A threonine in a loop between two helices lies at the centre of this site on the putative zinc ribbon domain-containing protein from an unclassified Zixibacteria bacterium. The binder is an antibody Fv, numbered sequentially along each chain. All structures and effects described here come from computational prediction and assessment of the interface, not from experiment.

Target: MPTSICKACARLMKEKEDFPRGNFDSDYCASCVDHKGNLKPRDIIRVNMIRYRVNNTGVSEEEAAEIVDNLMRSLPAWNKPKTPTT

Starting design: VH: QVQLQESGGGLVQPRGSLKLSCAASGFTFSKHNMNWVRQAPGKGLEWVARILNKRLNYATYYADSVRDRFTISRDDSQSMLYLQMNNLKTEDTGIYYCVRDKYEFTLGYWGQGTTLTVSS VL: DIQLTQSPSSLAVSAGEKVTMNCKSSQNLYSEELATILLAWYRQKPGQSPKLLIYWGSQRYSGVPDRFTGSGSGTDFTLTISSVQAEDLAVYYCKQGRDGYTFGGGTKLEIK

A model of the two together, with the target as the first chain:
């Protein structure tokens, strides 16, 4: 089984269930795509990442949001080039 | 501002008991994981015990050196952290710090400490 | 059980000099589940409680001057002070958060 890192949430994908529809070439984990295989909205992924941390490490919601926002800014799905002001 | 104030230190004979307290303010206490960290005179830092927040059902963890002798507890309604210390040994002598986690697994906010001396 | 070894145990430098101190872990401190390095650095000035300087290997805590830089990965970590000042007289501790909490033995920094 290949392993990779989800480009939207940084989850380690190492089990068959981590890959959407068994697509081992996917850039995104199964929890980050909808039933059609499309990447979920950023806000949905953000809320899920925050909830996971609060429930598994006991970090506060406010601190979890800081962690998640900082992480998401560095992830390929959300790290977009700056757009010139017009 | 986050504030942590320890109290209850003192002089105790070996095999004695003592309970430390830590009054917390400036944050929602029930949402945070809490710790005790100690420092023997002229020595380095040693983590002692940890208690998780309400959401994680107040789970507790102890250093091997204090397991079965010390009990960490908290009272969220009064924003208090406690450390019950039984069967004290001279090597338990030191300054005891109340410490709140910041983010995940980082000891972010420290009190001023309270001193325990275990001596005959 | 994760052990942290700090070096040197002590050093003395003149104000304005660059200081580098090291922390070596017996195990990798990267958490794949949290996507972060579970290593922090603390400064303890004489007569004071410890204060957080660096978390997650390299992130400067709020209010920490930018002369403090944390770097490294895996098992080898470095704290650098680019231009030491008199108030930097302290003992510096690294701490791992991957399996319980373990502190290094400390590096004592003295200013000539």
């Amino acid at each position: 089984m290949p392993t990779s890192i989800c480009k939207a949430c940084a989850r380690l994908m190492k089990e068959k269930e981590d890959f959407p529809r068994g697509n081992f070439d996917s850039d995104y984990c199964a929890s980050c795509v909808d039933h059609k295989g499309n990447l979920k909205p950023r806000d949905i992924i953000r809320v899920n990442m925050i909830r996971y941390r609060v429930n598994n490490t006991g970090v506060s919601e406010e601190e979890a949001a800081e962690i998640v926002d900082n992480l998401m800014r560095s992830l390929p799905a959300w790290n977009k080039p700056k757009t010139p002001t017009t | 501002q986050v504030q942590l104030q320890e109290s209850g230190g003192g002089l105790v004979q070996p095999r004695g008991s003592l309970k430390l307290s830590c009054a917390a303010s400036g944050f929602t206490f029930s949402k945070h994981n809490m710790n005790w960290v100690r420092q023997a005179p002229g020595k380095g830092l040693e983590w002692v015990a940890r208690i998780l927040n309400k959401r994680l059902n107040y789970a507790t963890y102890y250093a091997d050196s204090v397991r079965d002798r010390f009990t960490i507890s908290r009272d969220d309604s009064q924003s208090m952290l406690y450390l019950q210390m039984n069967n004290l040994k001279t090597e338990d002598t030191g300054i005891y710090y109340c410490v709140r986690d910041k983010y995940e697994f980082t000891l972010g906010y420290w009190g001023q400490g309270t001193t325990l001396t275990v001596s005959s | 059980d994760i052990q942290l070894t700090q070096s040197p145990s002590s050093l003395a430098v003149s104000a304005g000099e660059k200081v580098t101190m090291n922390c070596k872990s017996s195990q990798n401190l990267y958490s794949e589940e949290l996507a972060t390095i579970l290593l922090a650095w603390y400064r303890q000035k004489p007569g004071q409680s410890p204060k957080l300087l660096i978390y997650w290997g390299s992130q400067r805590y709020s209010g920490v001057p930018d002369r403090f830089t944390g770097s490294g990965s895996g098992t080898d970590f470095t704290l650098t002070i680019s231009s030491v000042q008199a108030e930097d007289l302290a003992v510096y501790y690294c701490k791992q958060g991957r399996d319980g909490y373990t502190f290094g033995g400390g590096t004592k920094l003295e200013i000539k």

The threonine is target T57. Binder residues are marked heavy or light, and each design is compared with the parent sequence, the best one so far.

Heavy N33D, Y103K, E104N and F105N together make predicted binding much weaker, with no reliable placement on the target. In the parent, heavy N33, E104 and F105 all meet target T57, while heavy Y103 lies along target E63, E66 and I67. With so much altered, no single change can be blamed.

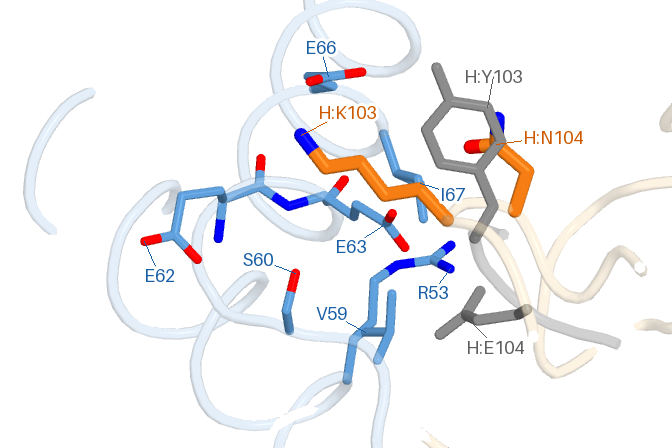
Heavy E104N and Y103K, overlaid on the parent's pose near target R53, E63, E66 and I67, with old side chains gray, new ones orange and target residues blue. Only one of the repeated predictions is pictured each time, with dashes for its possible hydrogen bonds; the text counts only contacts that most of the models share.

With heavy N33H, R55N and K102R plus light E33D, the modelled interface deteriorates sharply and the pose becomes uncertain. The heavy changes replace hydrogen-bond partners of target T57 and N55 and a salt-bridge partner of target E63; light E33 has no steady contact. Their effects cannot be separated.

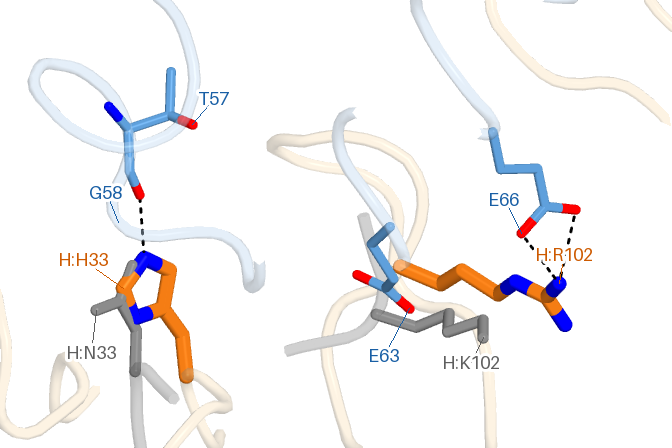
Heavy K102R and N33H with target T57, G58, E63 and E66.

Heavy E104Y alone leaves the modelled interaction far weaker. The glutamate in CDR-H3 forms a salt bridge with target R53, hydrogen-bonds to T57 and rests against V59 and I67. Tyrosine yields no dependable pose, probably because it lacks the charge and is too bulky for this spot.

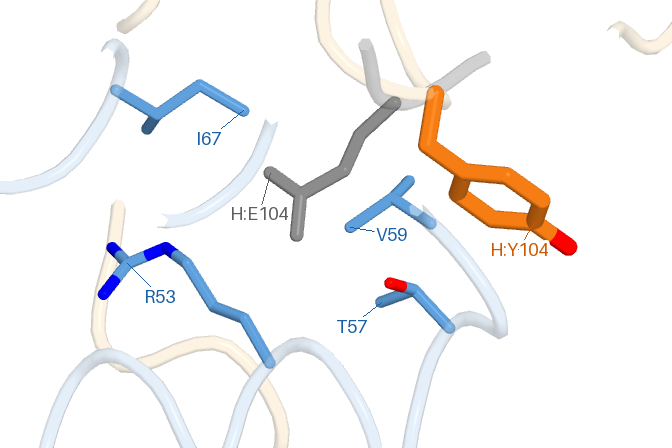
Heavy E104Y with target R53, T57, V59 and I67.

After heavy R55G, predicted binding is about the same, and the parent sequence stays. The CDR-H2 arginine touches target V54 and hydrogen-bonds to N55, whereas glycine makes no steady contact. Those interactions apparently contribute little overall.

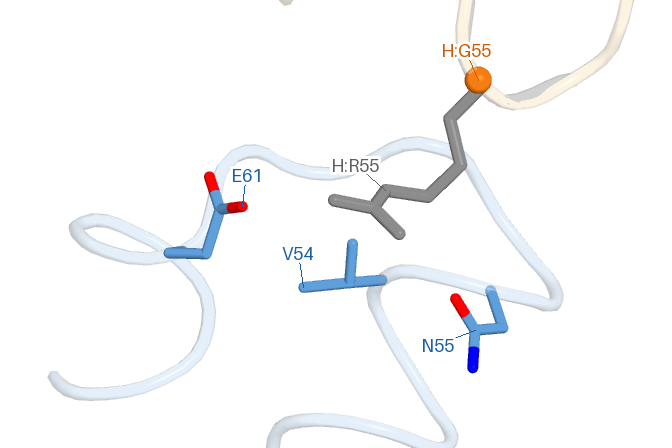
Heavy R55G with target V54, N55 and E61.

Combining heavy R55K, R100Y and Y103W with light L34G makes the modelled interface deteriorate severely, leaving no trustworthy pose. Heavy R100 can no longer pair its charge with target E63, heavy Y103 loses the hydroxyl suited to bonding with E66, and light L34 loses the side chain beside T57. Any of these could matter.

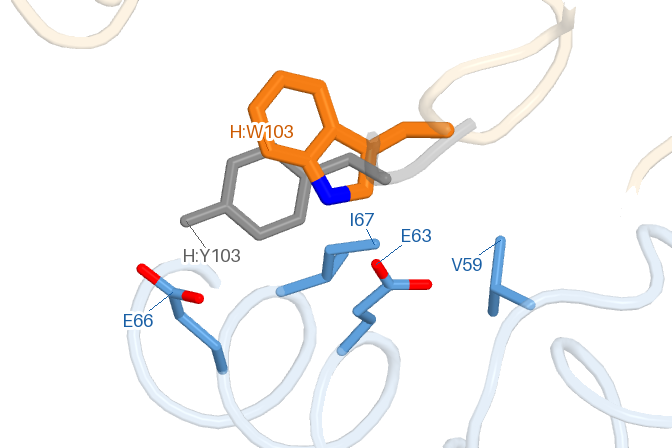
Heavy Y103W with target V59, E63, E66 and I67.

Heavy L56G gives much weaker predicted binding. This CDR-H2 leucine covers target T57 and G58, and without it the complex is not reliably placed. Lost nonpolar contact is a likely cause, though glycine may also loosen the antibody loop.

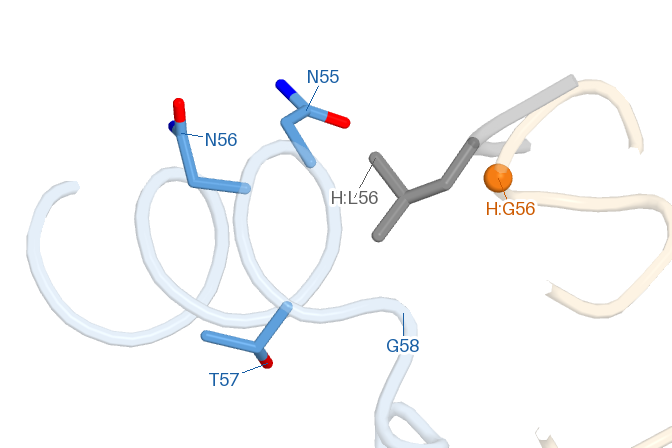
Heavy L56G with target N55, N56, T57 and G58.

The change heavy F105T makes the modelled interaction far weaker. The CDR-H3 phenylalanine sits against target T57, and the small, polar threonine produces no convincing pose. The ring may supply a surface that the target loop needs.

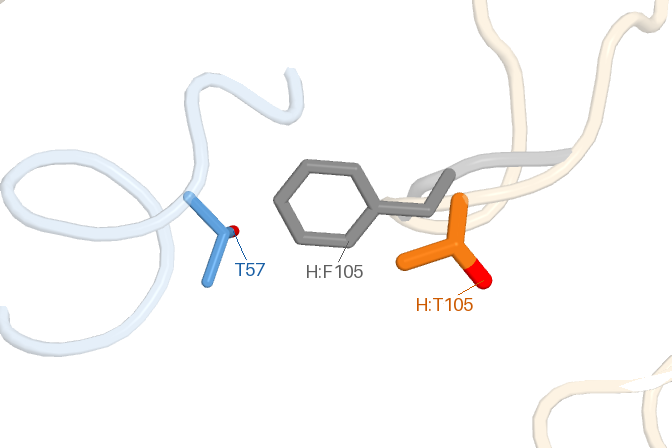
Heavy F105T with target T57.

With heavy F105L, predicted binding is also much weaker and the pose uncertain. Leucine keeps the position nonpolar, so hydrophobicity alone seems insufficient. The size or flat shape of the ring probably matters, either against target T57 or in supporting CDR-H3.

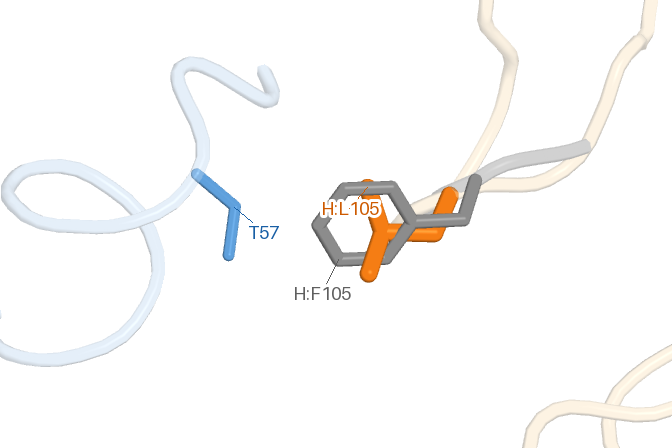
Heavy F105L with target T57.

Heavy D101E improves the modelled interface and enters the parent sequence. Neither acid at this CDR-H3 position touches the target steadily, but heavy L56 gains contact with target N55. The longer side chain may adjust the loops indirectly; the contacts do not show how.

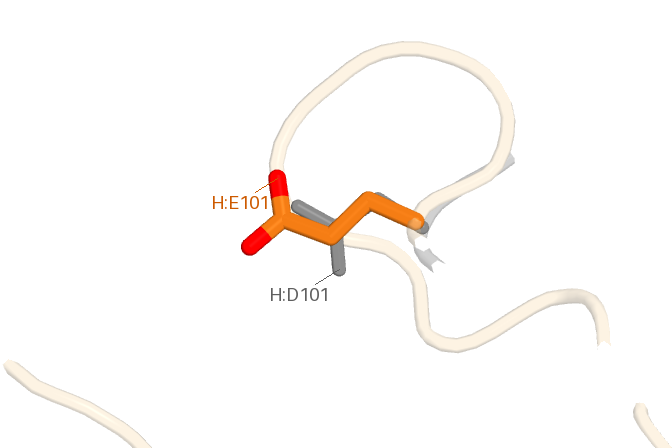
Heavy D101E, with no target residue close enough to be drawn.

When heavy N33S is combined with light Y30L, W56F and Q59E, the modelled interaction gets stronger, and all four are carried forward. Heavy S33 hydrogen-bonds to the backbone of target G58 instead of T57, and heavy R50 takes over the T57 backbone. Light F56 keeps the contact with target I67, light E59 only grazes N70, and light L30 stays out of contact. Elsewhere, light E32 gains a salt bridge with target K14, and light L34 reaches Y52. The smaller serine may make room for heavy R50, but the gain belongs to the group.

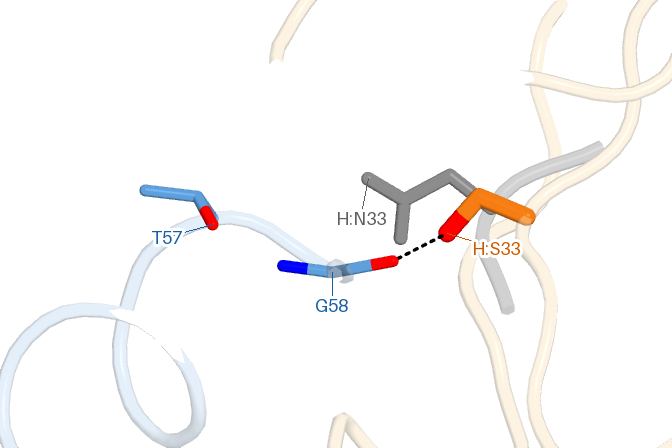
Heavy N33S with target T57 and G58.

Heavy Y103N with light E32Q, A35K and F56L makes predicted binding far weaker, with no well-defined complex. The design removes both aromatic rings beside target I67, neutralizes the partner of target K14 and puts a long, charged side chain where light A35 meets target A10. The cause cannot be narrowed further.

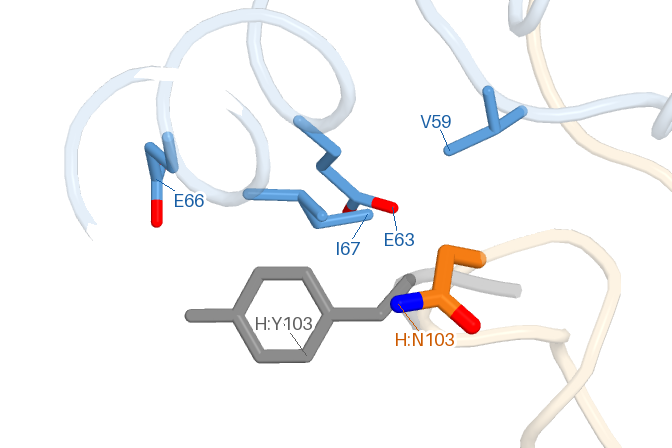
Heavy Y103N, overlaid on the parent's pose, with target V59, E63, E66 and I67.

On its own, heavy Y103S makes the modelled interface deteriorate greatly. Tyrosine spans target E63, E66 and I67, hydrogen-bonding to E66 and, through its backbone, to E63. Serine merely brushes V59, E63 and I67, while heavy K102 shifts its salt bridge from target E63 to E66. A hydroxyl without the ring's reach and surface appears inadequate.

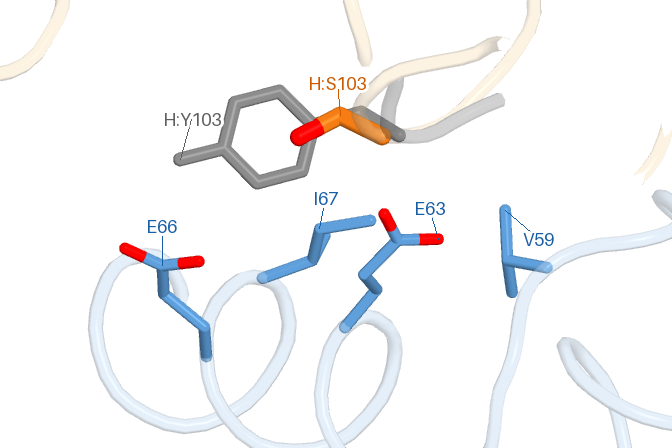
Heavy Y103S with target V59, E63, E66 and I67.

For heavy Y103K, the modelled interaction is much weaker, and no pose is dependable. Lysine might seem suited to target E63 and E66, but its flexible chain probably cannot replace a ring that also covers nonpolar I67.

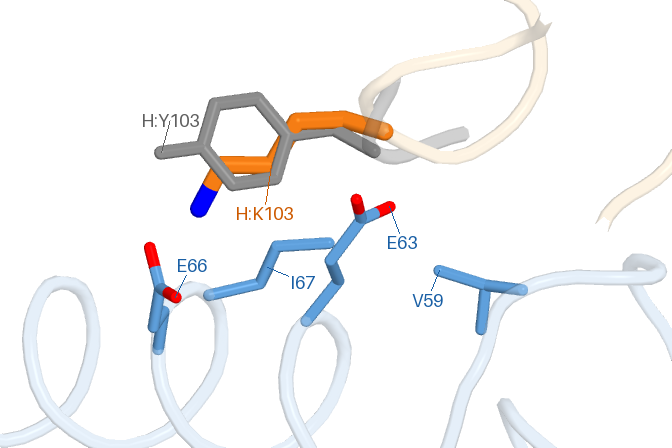
Heavy Y103K, overlaid on the parent's pose, with target V59, E63, E66 and I67.

Heavy N53S, L56P and E104D, joined by light L34G, give far weaker predicted binding and an unresolved placement. All four parent residues touch target T57 or G58. Aspartate keeps the charge facing target R53 but shortens its reach, and proline constrains the CDR-H2 backbone. Neither effect is isolated here.

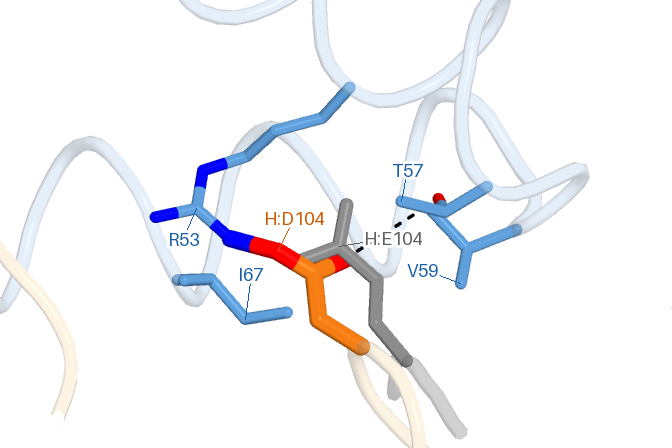
Heavy E104D with target R53, T57, V59 and I67.

Heavy R55L leaves the modelled interface about as good as before and is not kept. Leucine retains the contact with target V54 but loses the hydrogen bond to N55. As with glycine, that bond seems dispensable.

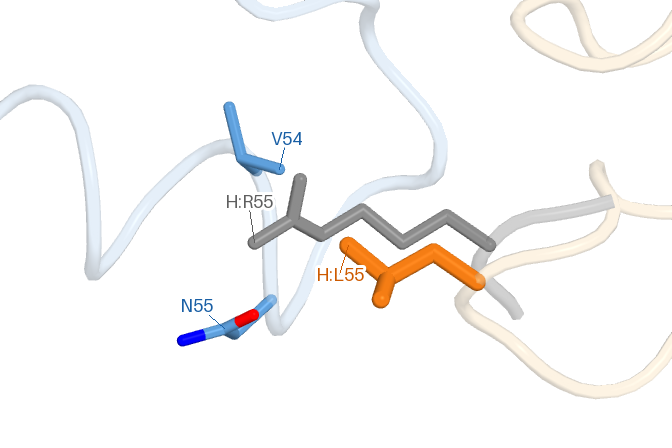
Heavy R55L with target V54 and N55.

With light T36I, predicted binding is stronger, and the change joins the parent sequence. The CDR-L1 threonine hydrogen-bonds to target R53, which isoleucine only skims. Meanwhile light E33 gains a hydrogen bond to target Y52, and light A35 leaves target A10. The benefit may come from the loop settling differently against the helix.

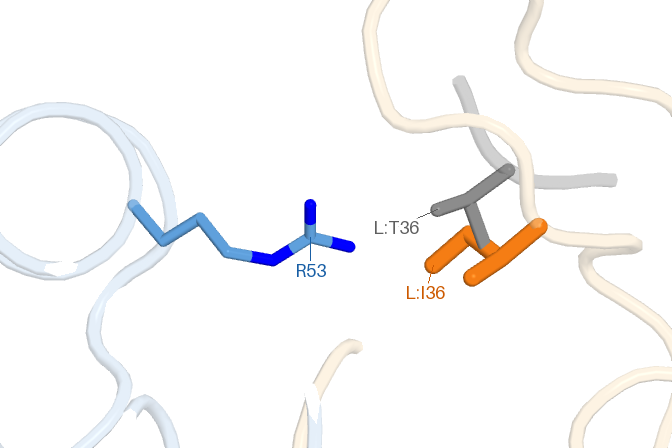
Light T36I with target R53.

Heavy F105I makes the modelled interaction weaker. Isoleucine has no steady contact with target T57, heavy R50 loses its bond to the T57 backbone, and heavy E104 loses contact with target I67. Together with the threonine and leucine results, this suggests that the ring also helps position neighbouring residues.

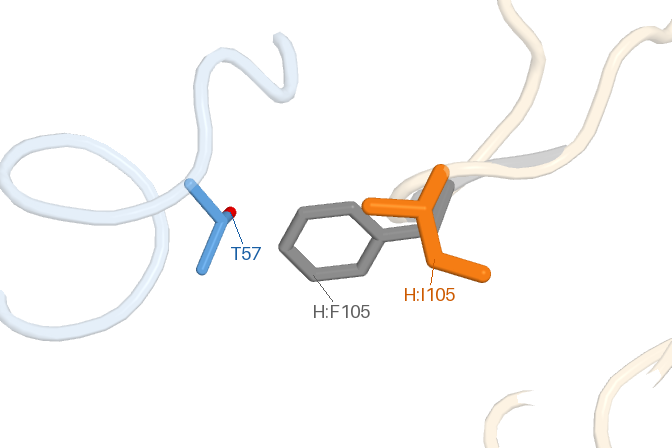
Heavy F105I with target T57.

The best design overall carries heavy N33S and D101E with light Y30L, T36I, W56F and Q59E. Its modelled interface is much improved over the start and is predicted with confidence.

Final design: VH: QVQLQESGGGLVQPRGSLKLSCAASGFTFSKHSMNWVRQAPGKGLEWVARILNKRLNYATYYADSVRDRFTISRDDSQSMLYLQMNNLKTEDTGIYYCVREKYEFTLGYWGQGTTLTVSS VL: DIQLTQSPSSLAVSAGEKVTMNCKSSQNLLSEELAIILLAWYRQKPGQSPKLLIYFGSERYSGVPDRFTGSGSGTDFTLTISSVQAEDLAVYYCKQGRDGYTFGGGTKLEIK

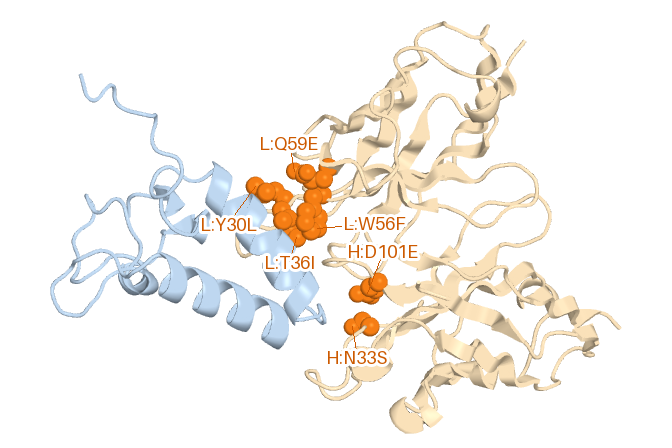
The whole final complex, with the target pale blue, the binder pale orange and side chains that differ from the start as orange spheres.

The predictions favor a binder that closely surrounds target T57 and G58. That means a nonpolar side chain at heavy L56, an aromatic ring at heavy F105, and a glutamate at heavy E104 to reach both target R53 and T57. Heavy S33 and R50 supply hydrogen bonds to the loop's backbone.

Along the acidic target helix, the predictions favor heavy Y103, whose ring and hydroxyl suit I67 and E66. In the final model, heavy R100 and K102 pair with target E63, heavy K31 pairs with E62, and light F56 lies against I67, although none is tested alone. On the other helix, light E33 and L34 meet target Y52, with isoleucine preferred over threonine at light 36.

Heavy 55 tolerates glycine or leucine, and heavy 101 does better as glutamate despite making no steady contact. The changes to avoid, on these predictions, are replacing the rings of heavy Y103 or F105 with nonaromatic side chains, stripping heavy L56 to glycine, and swapping heavy E104 for a bulky, uncharged residue such as tyrosine.